# Fitting a minibinder to a YunG family protein

A loop tryptophan is the most distinctive residue of this site on a YunG family protein from Micromonospora. The rest combines loops and helices, mixing small hydrophobic side chains with charged ones.

Target sequence: MTYEEHDRRSVPLAIDLEMLRPVLRASWGADTCDPHDVEDWHAGNAARGQCGVTALIIQDLLGGELILGEVRAGDAKVGHHYWNRLADGREVDLTADQFHPPEVVVGGQAQQRPPGPPERCRRQYEILRDRVFVALYGGRSVNRSAS

Starting binder, 94 residues: MKKKKKLLKILKEIEENESEYIKEGKEYFKELGYDVSDKELKKVVEDFIESIISFIEDIEDIDKTDEEYIEAVKGAAFQASLSSLLIKLKKKKQ

Modelled complex:
């Protein structure tokens, strides 16, 4: 849902975060997971390895900035973490639940995104984007139950 | 109570149609060159169910949620579960 409420009637369907969040979570799979994390991915931690591709799709659909932070375990840097800052200033981290102690995210700097699809995790991004797009815009055609 | 009632209805539908999900999964993998077992596809259905439980629990207002949206998310969840098995099968062929 946009904050420009007076424009709602001129847009056939507005995508907001509450609509997007469950679609993203249902769409995560081993095929959308960062290849470096895929051995750790399972349905019980579906968010694992999904932060980059998820942040890109949120930015595609809702705008705003990409935010990059560092993942630490004690004194060791163990990785990076991406999330979003929307145009209205809200920070959104749909994949924060992937982490377990002692992992913590520190920092957070806005990142510029080159135009077009990403080079890193491009295949995973395209799969997730396509799956999300079908669910948001074409969903009636995917009914598996005949009864 | 409304979420629980909706969840149980959806889970009953999946269980009553498990053979149809398995048949669809076998067809999907056959077209990709894989011969998968019923056991593997039952695991796909279990993962699909786990995803649906999470999805329904995450909905803030089930009464204001379109049935077409719910069906679309079910489709995405099943596709994600199938494709996750595909990744495991591709690793074994390497």
């Amino acid at each position: 849902m946009t904050y420009e409420e007076h424009d709602r009637r001129s847009v056939p369907l507005a995508i907001d975060l509450e609509m997007l969040r469950p679609v993203l979570r249902a769409s995560w799979g081993a095929d959308t997971c960062d290849p470096h994390d895929v051995e750790d991915w399972h349905a019980g931690n579906a968010a694992r390895g999904q932060c980059g591709v998820t942040a890109l799709i949120i930015q595609d659909l809702l705008g705003g900035e990409l935010i990059l932070g560092e993942v630490r375990a004690g004194d060791a840097k163990v990785g990076h973490h991406y999330w979003n800052r929307l145009a209205d200033g809200r920070e959104v981290d749909l994949t924060a639940d992937q982490f377990h102690p002692p992992e913590v995210v520190v920092g957070g700097q806005a990142q510029q995104r080159p135009p077009g699809p990403p080079e890193r995790c491009r295949r995973q991004y395209e799969i997730l984007r396509d799956r999300v797009f079908v669910a948001l815009y074409g969903g009636r055609s995917v009914n598996r139950s005949a009864s | 109570m409304k979420k629980k009632k909706k969840l149980l209805k959806i889970l009953k539908e999946i269980e009553e149609n498990e053979s149809e999900y398995i048949k669809e999964g076998k067809e999907y993998f056959k077209e990709l060159g894989y011969d998968v077992s019923d056991k593997e596809l039952k695991k796909v259905v279990e993962d699909f169910i786990e995803s649906i439980i999470s999805f329904i629990e995450d909905i803030e207002d089930i009464d204001k949620t379109d049935e077409e949206y719910i069906e679309a998310v079910k489709g995405a969840a099943f596709q994600a579960s199938l494709s996750s098995l595909l990744i495991k099968l591709k690793k074994k062929k390497q």

All structures here are predictions, and each outcome is inferred from a model's assessment of the interface, not from experiment. Every trial alters the working design, the best binder so far, and is compared with it.

## Helix 3 and the preceding loop

Trial 1 puts phenylalanine in place of Ile87, for a predicted loss. The binder's isoleucine rests against the target's Ala30 and Asp31. The ring keeps these contacts and reaches target Val38, but binder Ala76 loses touch with target Arg131. Extra bulk may shift the whole helix.

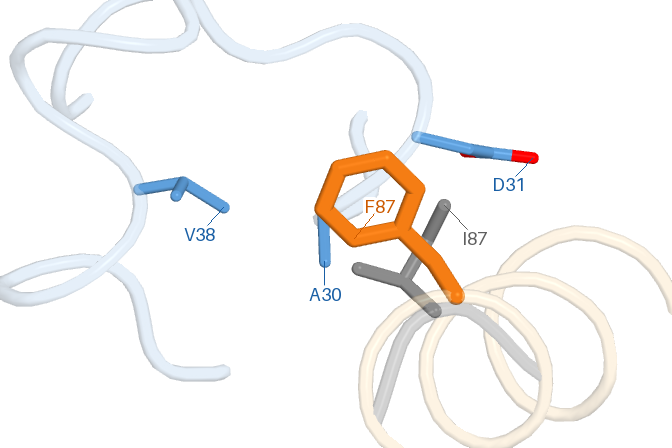
Phenylalanine in place of Ile87 beside Ala30, Asp31 and Val38, with the old side chain gray, the new one orange and target residues blue. Dashes in these pictures mark polar contacts in a single prediction; some don't hold up in repeat predictions, and the text doesn't count them.

With isoleucine in place of Ala72, trial 2 is far less likely to bind, by the model. Alanine sits against the target's Ala135, whereas the variant cannot be placed with confidence. Two facing methyl groups let helices approach closely, and a branched side chain probably forces them apart.

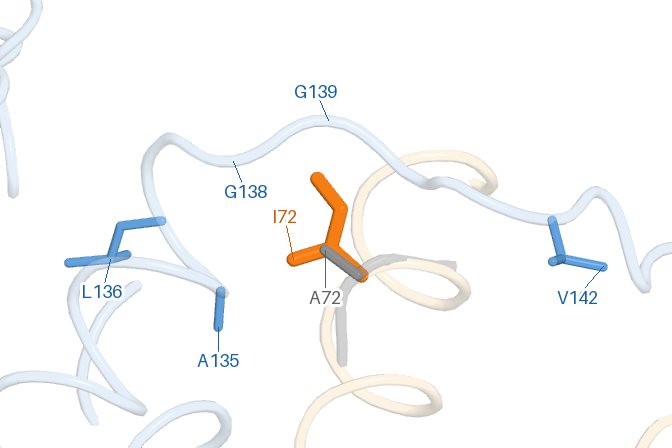
Isoleucine in place of Ala72, with target Ala135, Leu136 and Gly139.

Trial 3 combines proline in place of Glu60, methionine in place of Ala77 and threonine in place of Ser84, and the predicted loss is large. Originally, Glu60 lies near the target's like-charged Glu18, Ala77 grazes target Ala26, and Ser84 hydrogen-bonds to the target's Ala30 backbone while touching the loop tryptophan, Trp41. No reliable complex emerges. Loop stiffening or crowding could be responsible.

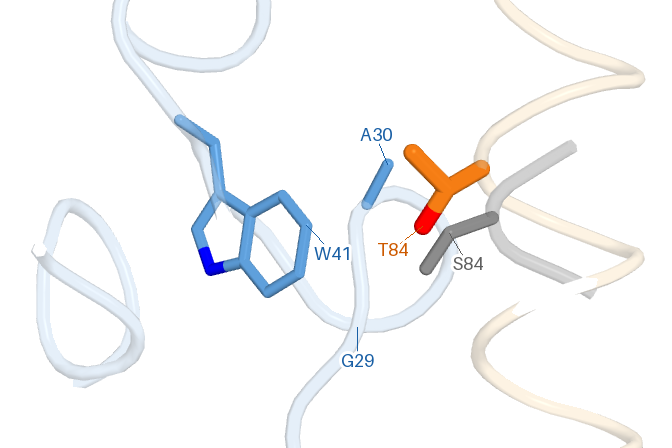
Threonine in place of Ser84, with target Gly29, Ala30 and Trp41.

Leucine in place of Glu68 gives a predicted loss in trial 4. A salt bridge to the target's Arg140 gives way to packing against its Gly139, apparently a poor exchange, since glycine offers little surface to bury.

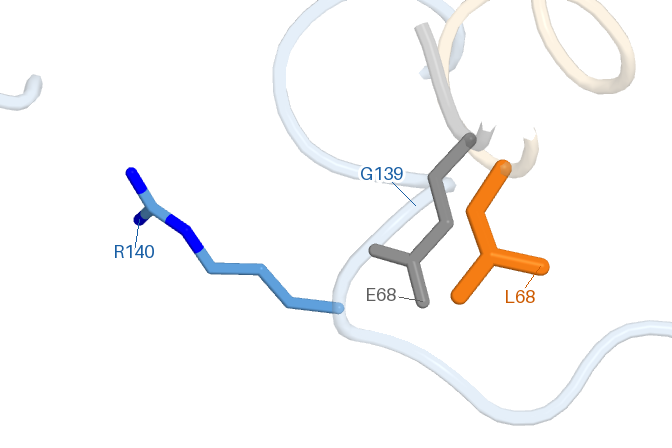
Leucine in place of Glu68, near target Gly139 and Arg140.

In trial 5, valine in place of Ile87 brings a predicted gain. Valine meets the same target residues, Ala30 and Asp31, so the contacts alone do not explain it. Taken with the phenylalanine result, it suggests that a compact side chain seats more easily. Val87 enters the working design.

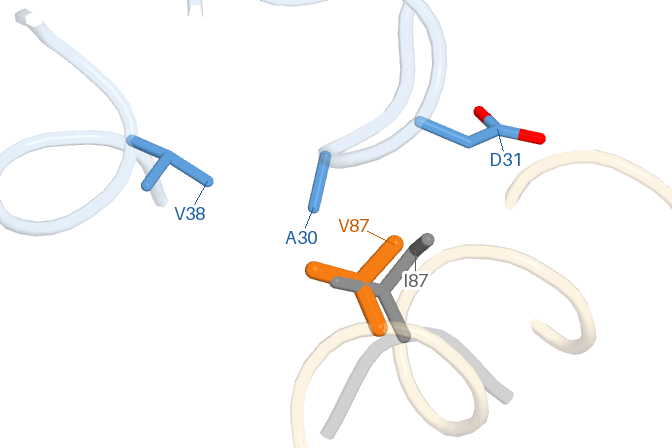
Valine in place of Ile87, with target Ala30, Asp31 and Val38.

Trial 6 has lysine in place of Tyr69, phenylalanine in place of Ala72 and glutamate in place of Ala80, making it much less likely to bind, by the model. Tyr69 had covered the target's Met19 and Val23 and hydrogen-bonded to the Met19 backbone. Ala72 had met target Ala135, and Ala80 target Ser27 and Arg131. The variant's position is uncertain. Enlarging residue 72 may suffice to explain this, though charges at closely packed positions could contribute.

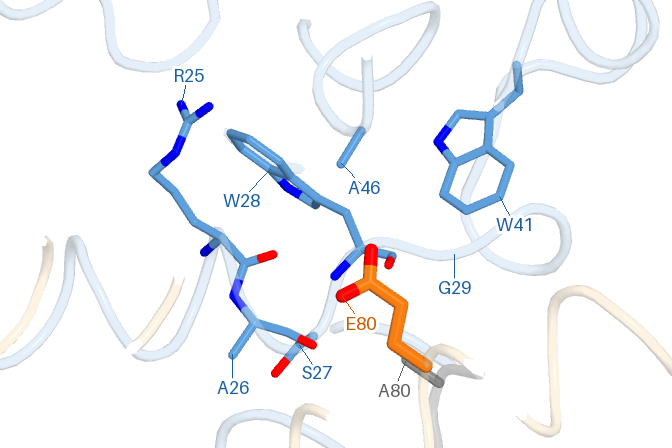
Glutamate in place of Ala80, laid onto the earlier design's pose, near target Ala26, Ser27 and Trp28.

Serine in place of Asp66, trial 7, comes out as a predicted loss. Neither version of this binder loop residue touches the target consistently, so the contacts offer no explanation.

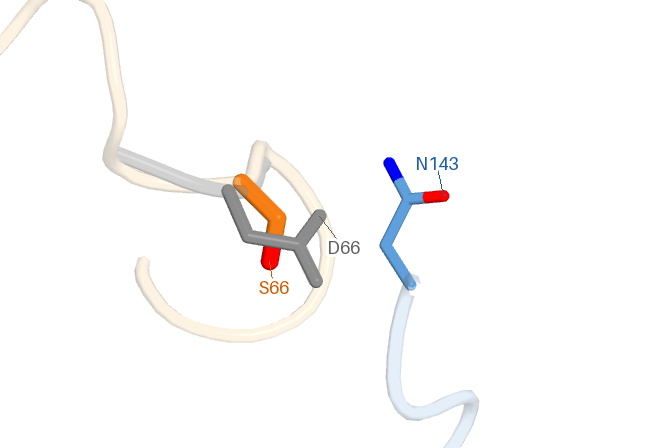
Serine in place of Asp66, with target Asn143.

## Where both helices meet the target

Trial 8 introduces alanine in place of Asp58, phenylalanine in place of Tyr69 and valine in place of Ala76, for a predicted gain. Residue 58 trades a salt bridge with the target's Arg21 for packing on its Pro22. Phe69 gives up tyrosine's hydrogen bond but still covers target Met19 and Val23. Where Ala76 only brushed the target, valine nestles against its Ser27, Arg131, Val134 and Ala135.

Elsewhere, binder Ser54 gains a hydrogen bond to target Arg25, while binder Phe55 and Ile59 reach target Ala26 and Pro22, respectively. The binder's Ala72 eases off target Ala135, its Ala80 leaves target Ser27, and its Ser83 loses a hydrogen bond to target Asp31. Better packing seems to outweigh the lost polar contacts, but no substitution can be credited alone. All three carry forward.

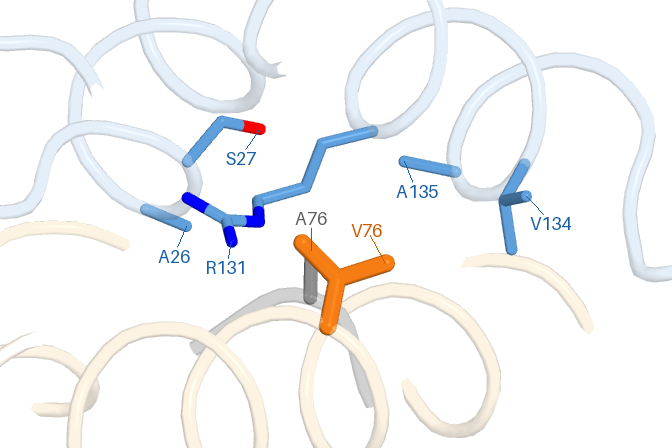
Valine in place of Ala76, among target Ser27, Arg131, Val134 and Ala135.

Arginine in place of Phe55, arginine in place of Glu68 and methionine in place of Ala72 produce a large predicted loss in trial 9. Phe55 had lain across the target's Pro22 and Ala26, Glu68 no longer had a steady partner, and Ala72 skimmed target Val134 and Ala135. The model finds no convincing arrangement. Putting charge on a hydrophobic patch and enlarging residue 72 are both plausible causes.

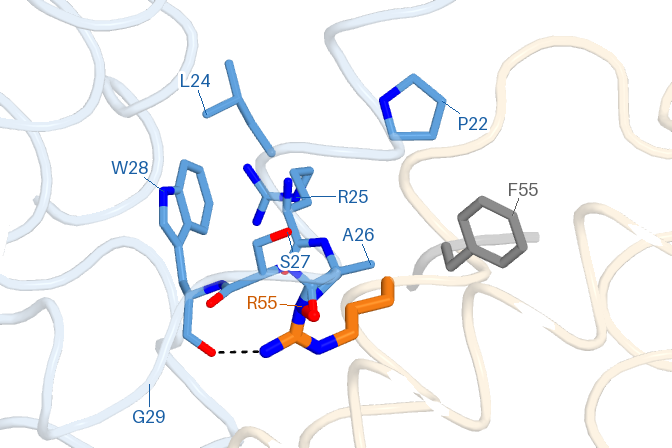
Arginine in place of Phe55, near target Pro22, Arg25 and Ala26.

## Around the tryptophan loop and the central helices

Trial 10 carries asparagine in place of Glu50, glutamine in place of Ser51 and isoleucine in place of Lys88, and is about as likely to bind as before, by the model. Residue 50 still touches the target's Ala43. Ser51 had only grazed the target, while glutamine hydrogen-bonds to its backbone at Arg25, Ala26 and Trp28. Residue 88 loses faint contact with target Val38 and Trp41. The new bonds may merely repay the cost of shedding water, or the substitutions may offset each other. None is kept.

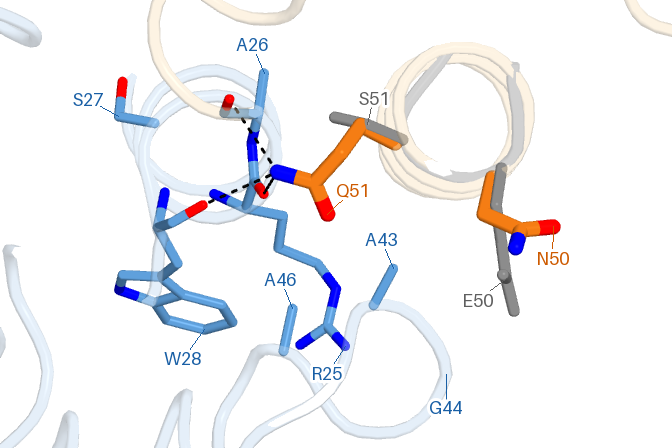
Glutamine in place of Ser51 and asparagine in place of Glu50, with target Arg25, Ala26, Trp28 and Ala43.

For trial 11, methionine in place of Ser84 means a large predicted loss. Methionine still touches the target's Trp41 but loses serine's hydrogen bond and packing at target Ala30. Binder Ser83 picks up a bond to that backbone, yet the binder's Ser54, Glu60 and Val76 lose contact with target Arg25, Glu18 and Ser27, respectively. The longer side chain seems to dislodge the binder well beyond this spot.

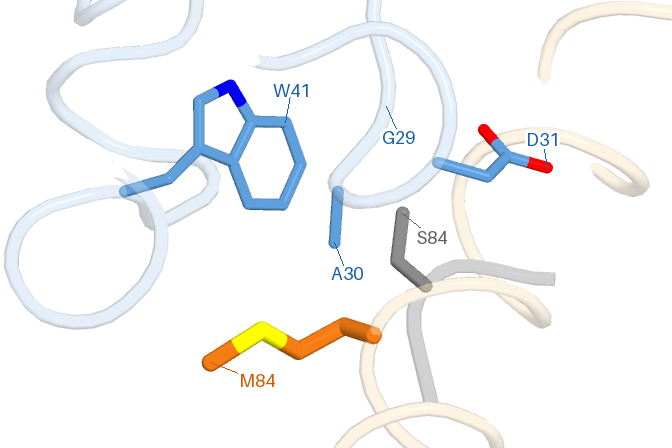
Methionine in place of Ser84, with target Ala30 and Trp41.

Trial 12, with glutamine in place of Ala58, lysine in place of Ala77 and proline in place of Ala80, is far less likely to bind, by the model. These alanines had faced the target's Pro22, Ala26 and Arg131, respectively, and the variant has no dependable placement. Proline may disrupt helix 3, and the longer side chains may not fit, but their effects cannot be separated.

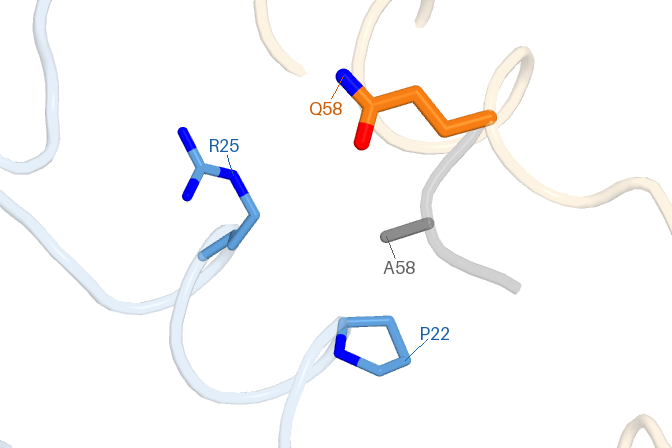
Glutamine in place of Ala58, laid onto the earlier design's pose, with target Pro22 and Arg25.

A large predicted loss follows from tyrosine in place of Val76 in trial 13. Valine's fit among the target's Ser27, Arg131, Val134 and Ala135 gives way to an uncertain complex. The hollow probably accommodates a small branched side chain but not an aromatic ring.

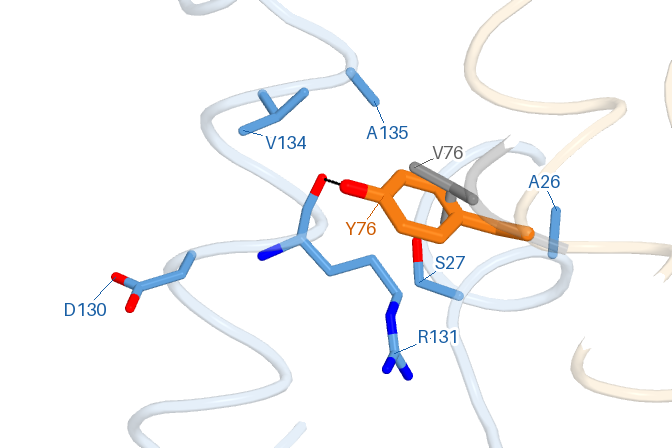
Tyrosine in place of Val76, with target Ser27, Arg131, Val134 and Ala135.

Trial 14 puts glutamate in place of Ser51 and leaves the design much less likely to bind, by the model. Serine lightly touches the target's Arg25 and Ala26, and glutamate only brushes its Ala26, Trp28 and Trp41. Similarly sized glutamine was tolerated in trial 10, alongside other substitutions, so charge is the likelier problem. Unlike an amide, a carboxylate cannot donate hydrogen bonds to backbone carbonyls.

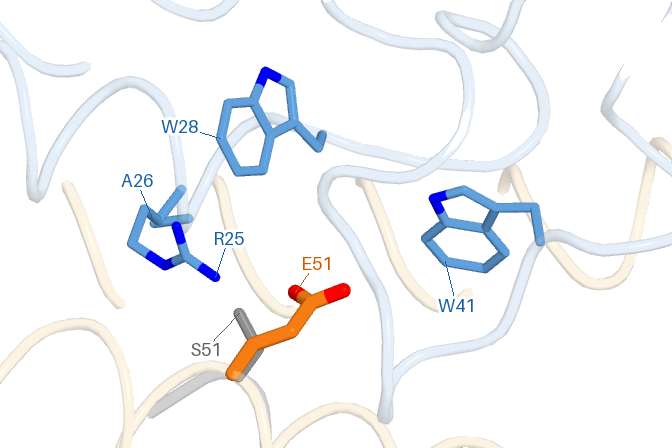
Glutamate in place of Ser51, near target Arg25, Ala26, Trp28 and Trp41.

## Along the edges of the site

Tryptophan in place of Ile59 yields a predicted loss in trial 15. The ring retains isoleucine's contact with the target's Pro22 and adds its Met19. Contacts do not account for the result, though the binder's loop may struggle to hold something so large.

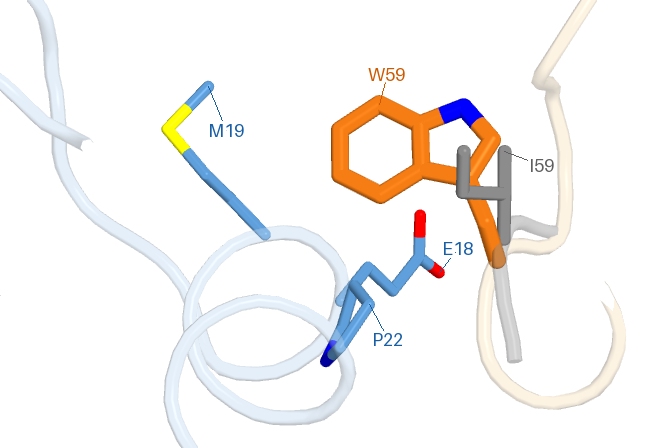
Tryptophan in place of Ile59, with target Glu18, Met19 and Pro22.

Trial 16 joins valine in place of Glu60, isoleucine in place of Ala80 and asparagine in place of Ser84, at a large predicted loss. Glu60 had touched the target's Glu18, Ala80 its Arg131, and Ser84 its Ala30 and Trp41. No trustworthy pose remains. Crowding at 80 or 84 could outweigh any relief from removing the like charge.

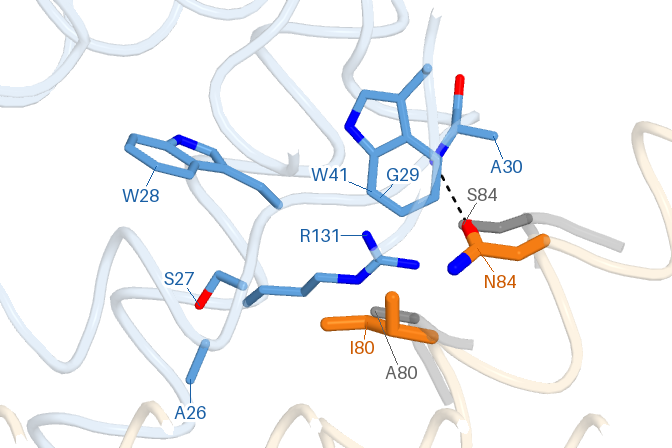
Isoleucine in place of Ala80 and asparagine in place of Ser84, with target Ser27, Ala30, Trp41 and Arg131.

With isoleucine in place of Glu50, trial 17 is more likely to bind, by the model. Both residues lean on the target's Ala43, whose methyl group presumably suits a hydrocarbon better than a charge. Polar asparagine brought no evident benefit in trial 10, which fits this reading. Ile50 is kept.

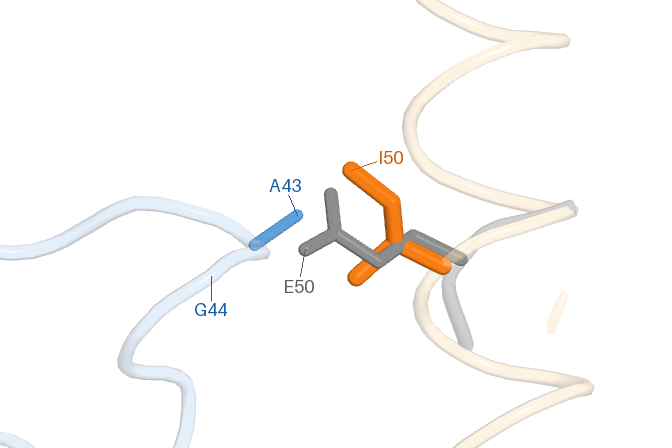
Isoleucine in place of Glu50, beside target Ala43 and Gly44.

## What this target wants

The best design carries Ile50, Ala58, Phe69, Val76 and Val87. It has a confidently modelled interface and shows a large predicted gain over the start.

Final binder: MKKKKKLLKILKEIEENESEYIKEGKEYFKELGYDVSDKELKKVVEDFIISIISFIEAIEDIDKTDEEFIEAVKGVAFQASLSSLLVKLKKKKQ

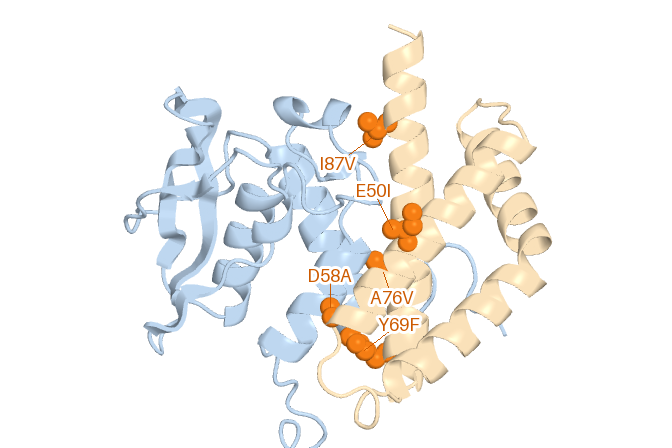
The final complex, with the target pale blue, the binder pale orange and side chains that differ from the start as orange spheres.

The predictions favor close packing by modest side chains. On helix 3, that means valine at 76 in the hollow by target Val134, valine at 87 against target Ala30 and Asp31, and a small residue at 72. Serine suits 84, where it bonds to the target's Ala30 backbone beside Trp41. Alanines at 77 and 80 are the cautious choice, although they were only changed in combinations.

Hydrophobic binder residues cover the target's nonpolar patches: Phe69 on Met19 and Val23; Phe55, Ala58 and Ile59 around Pro22; and Ile50 on Ala43. Polar support comes from binder Ser54 bonding to target Arg25 and binder Lys91 pairing with target Glu39.

The predictions disfavor added bulk at 72 and 84, large rings at 59, 76 and 87, negative charge at 51, serine at 66 and leucine at 68. Touching more of this target is not enough, as the model generally prefers side chains that fit the space already there.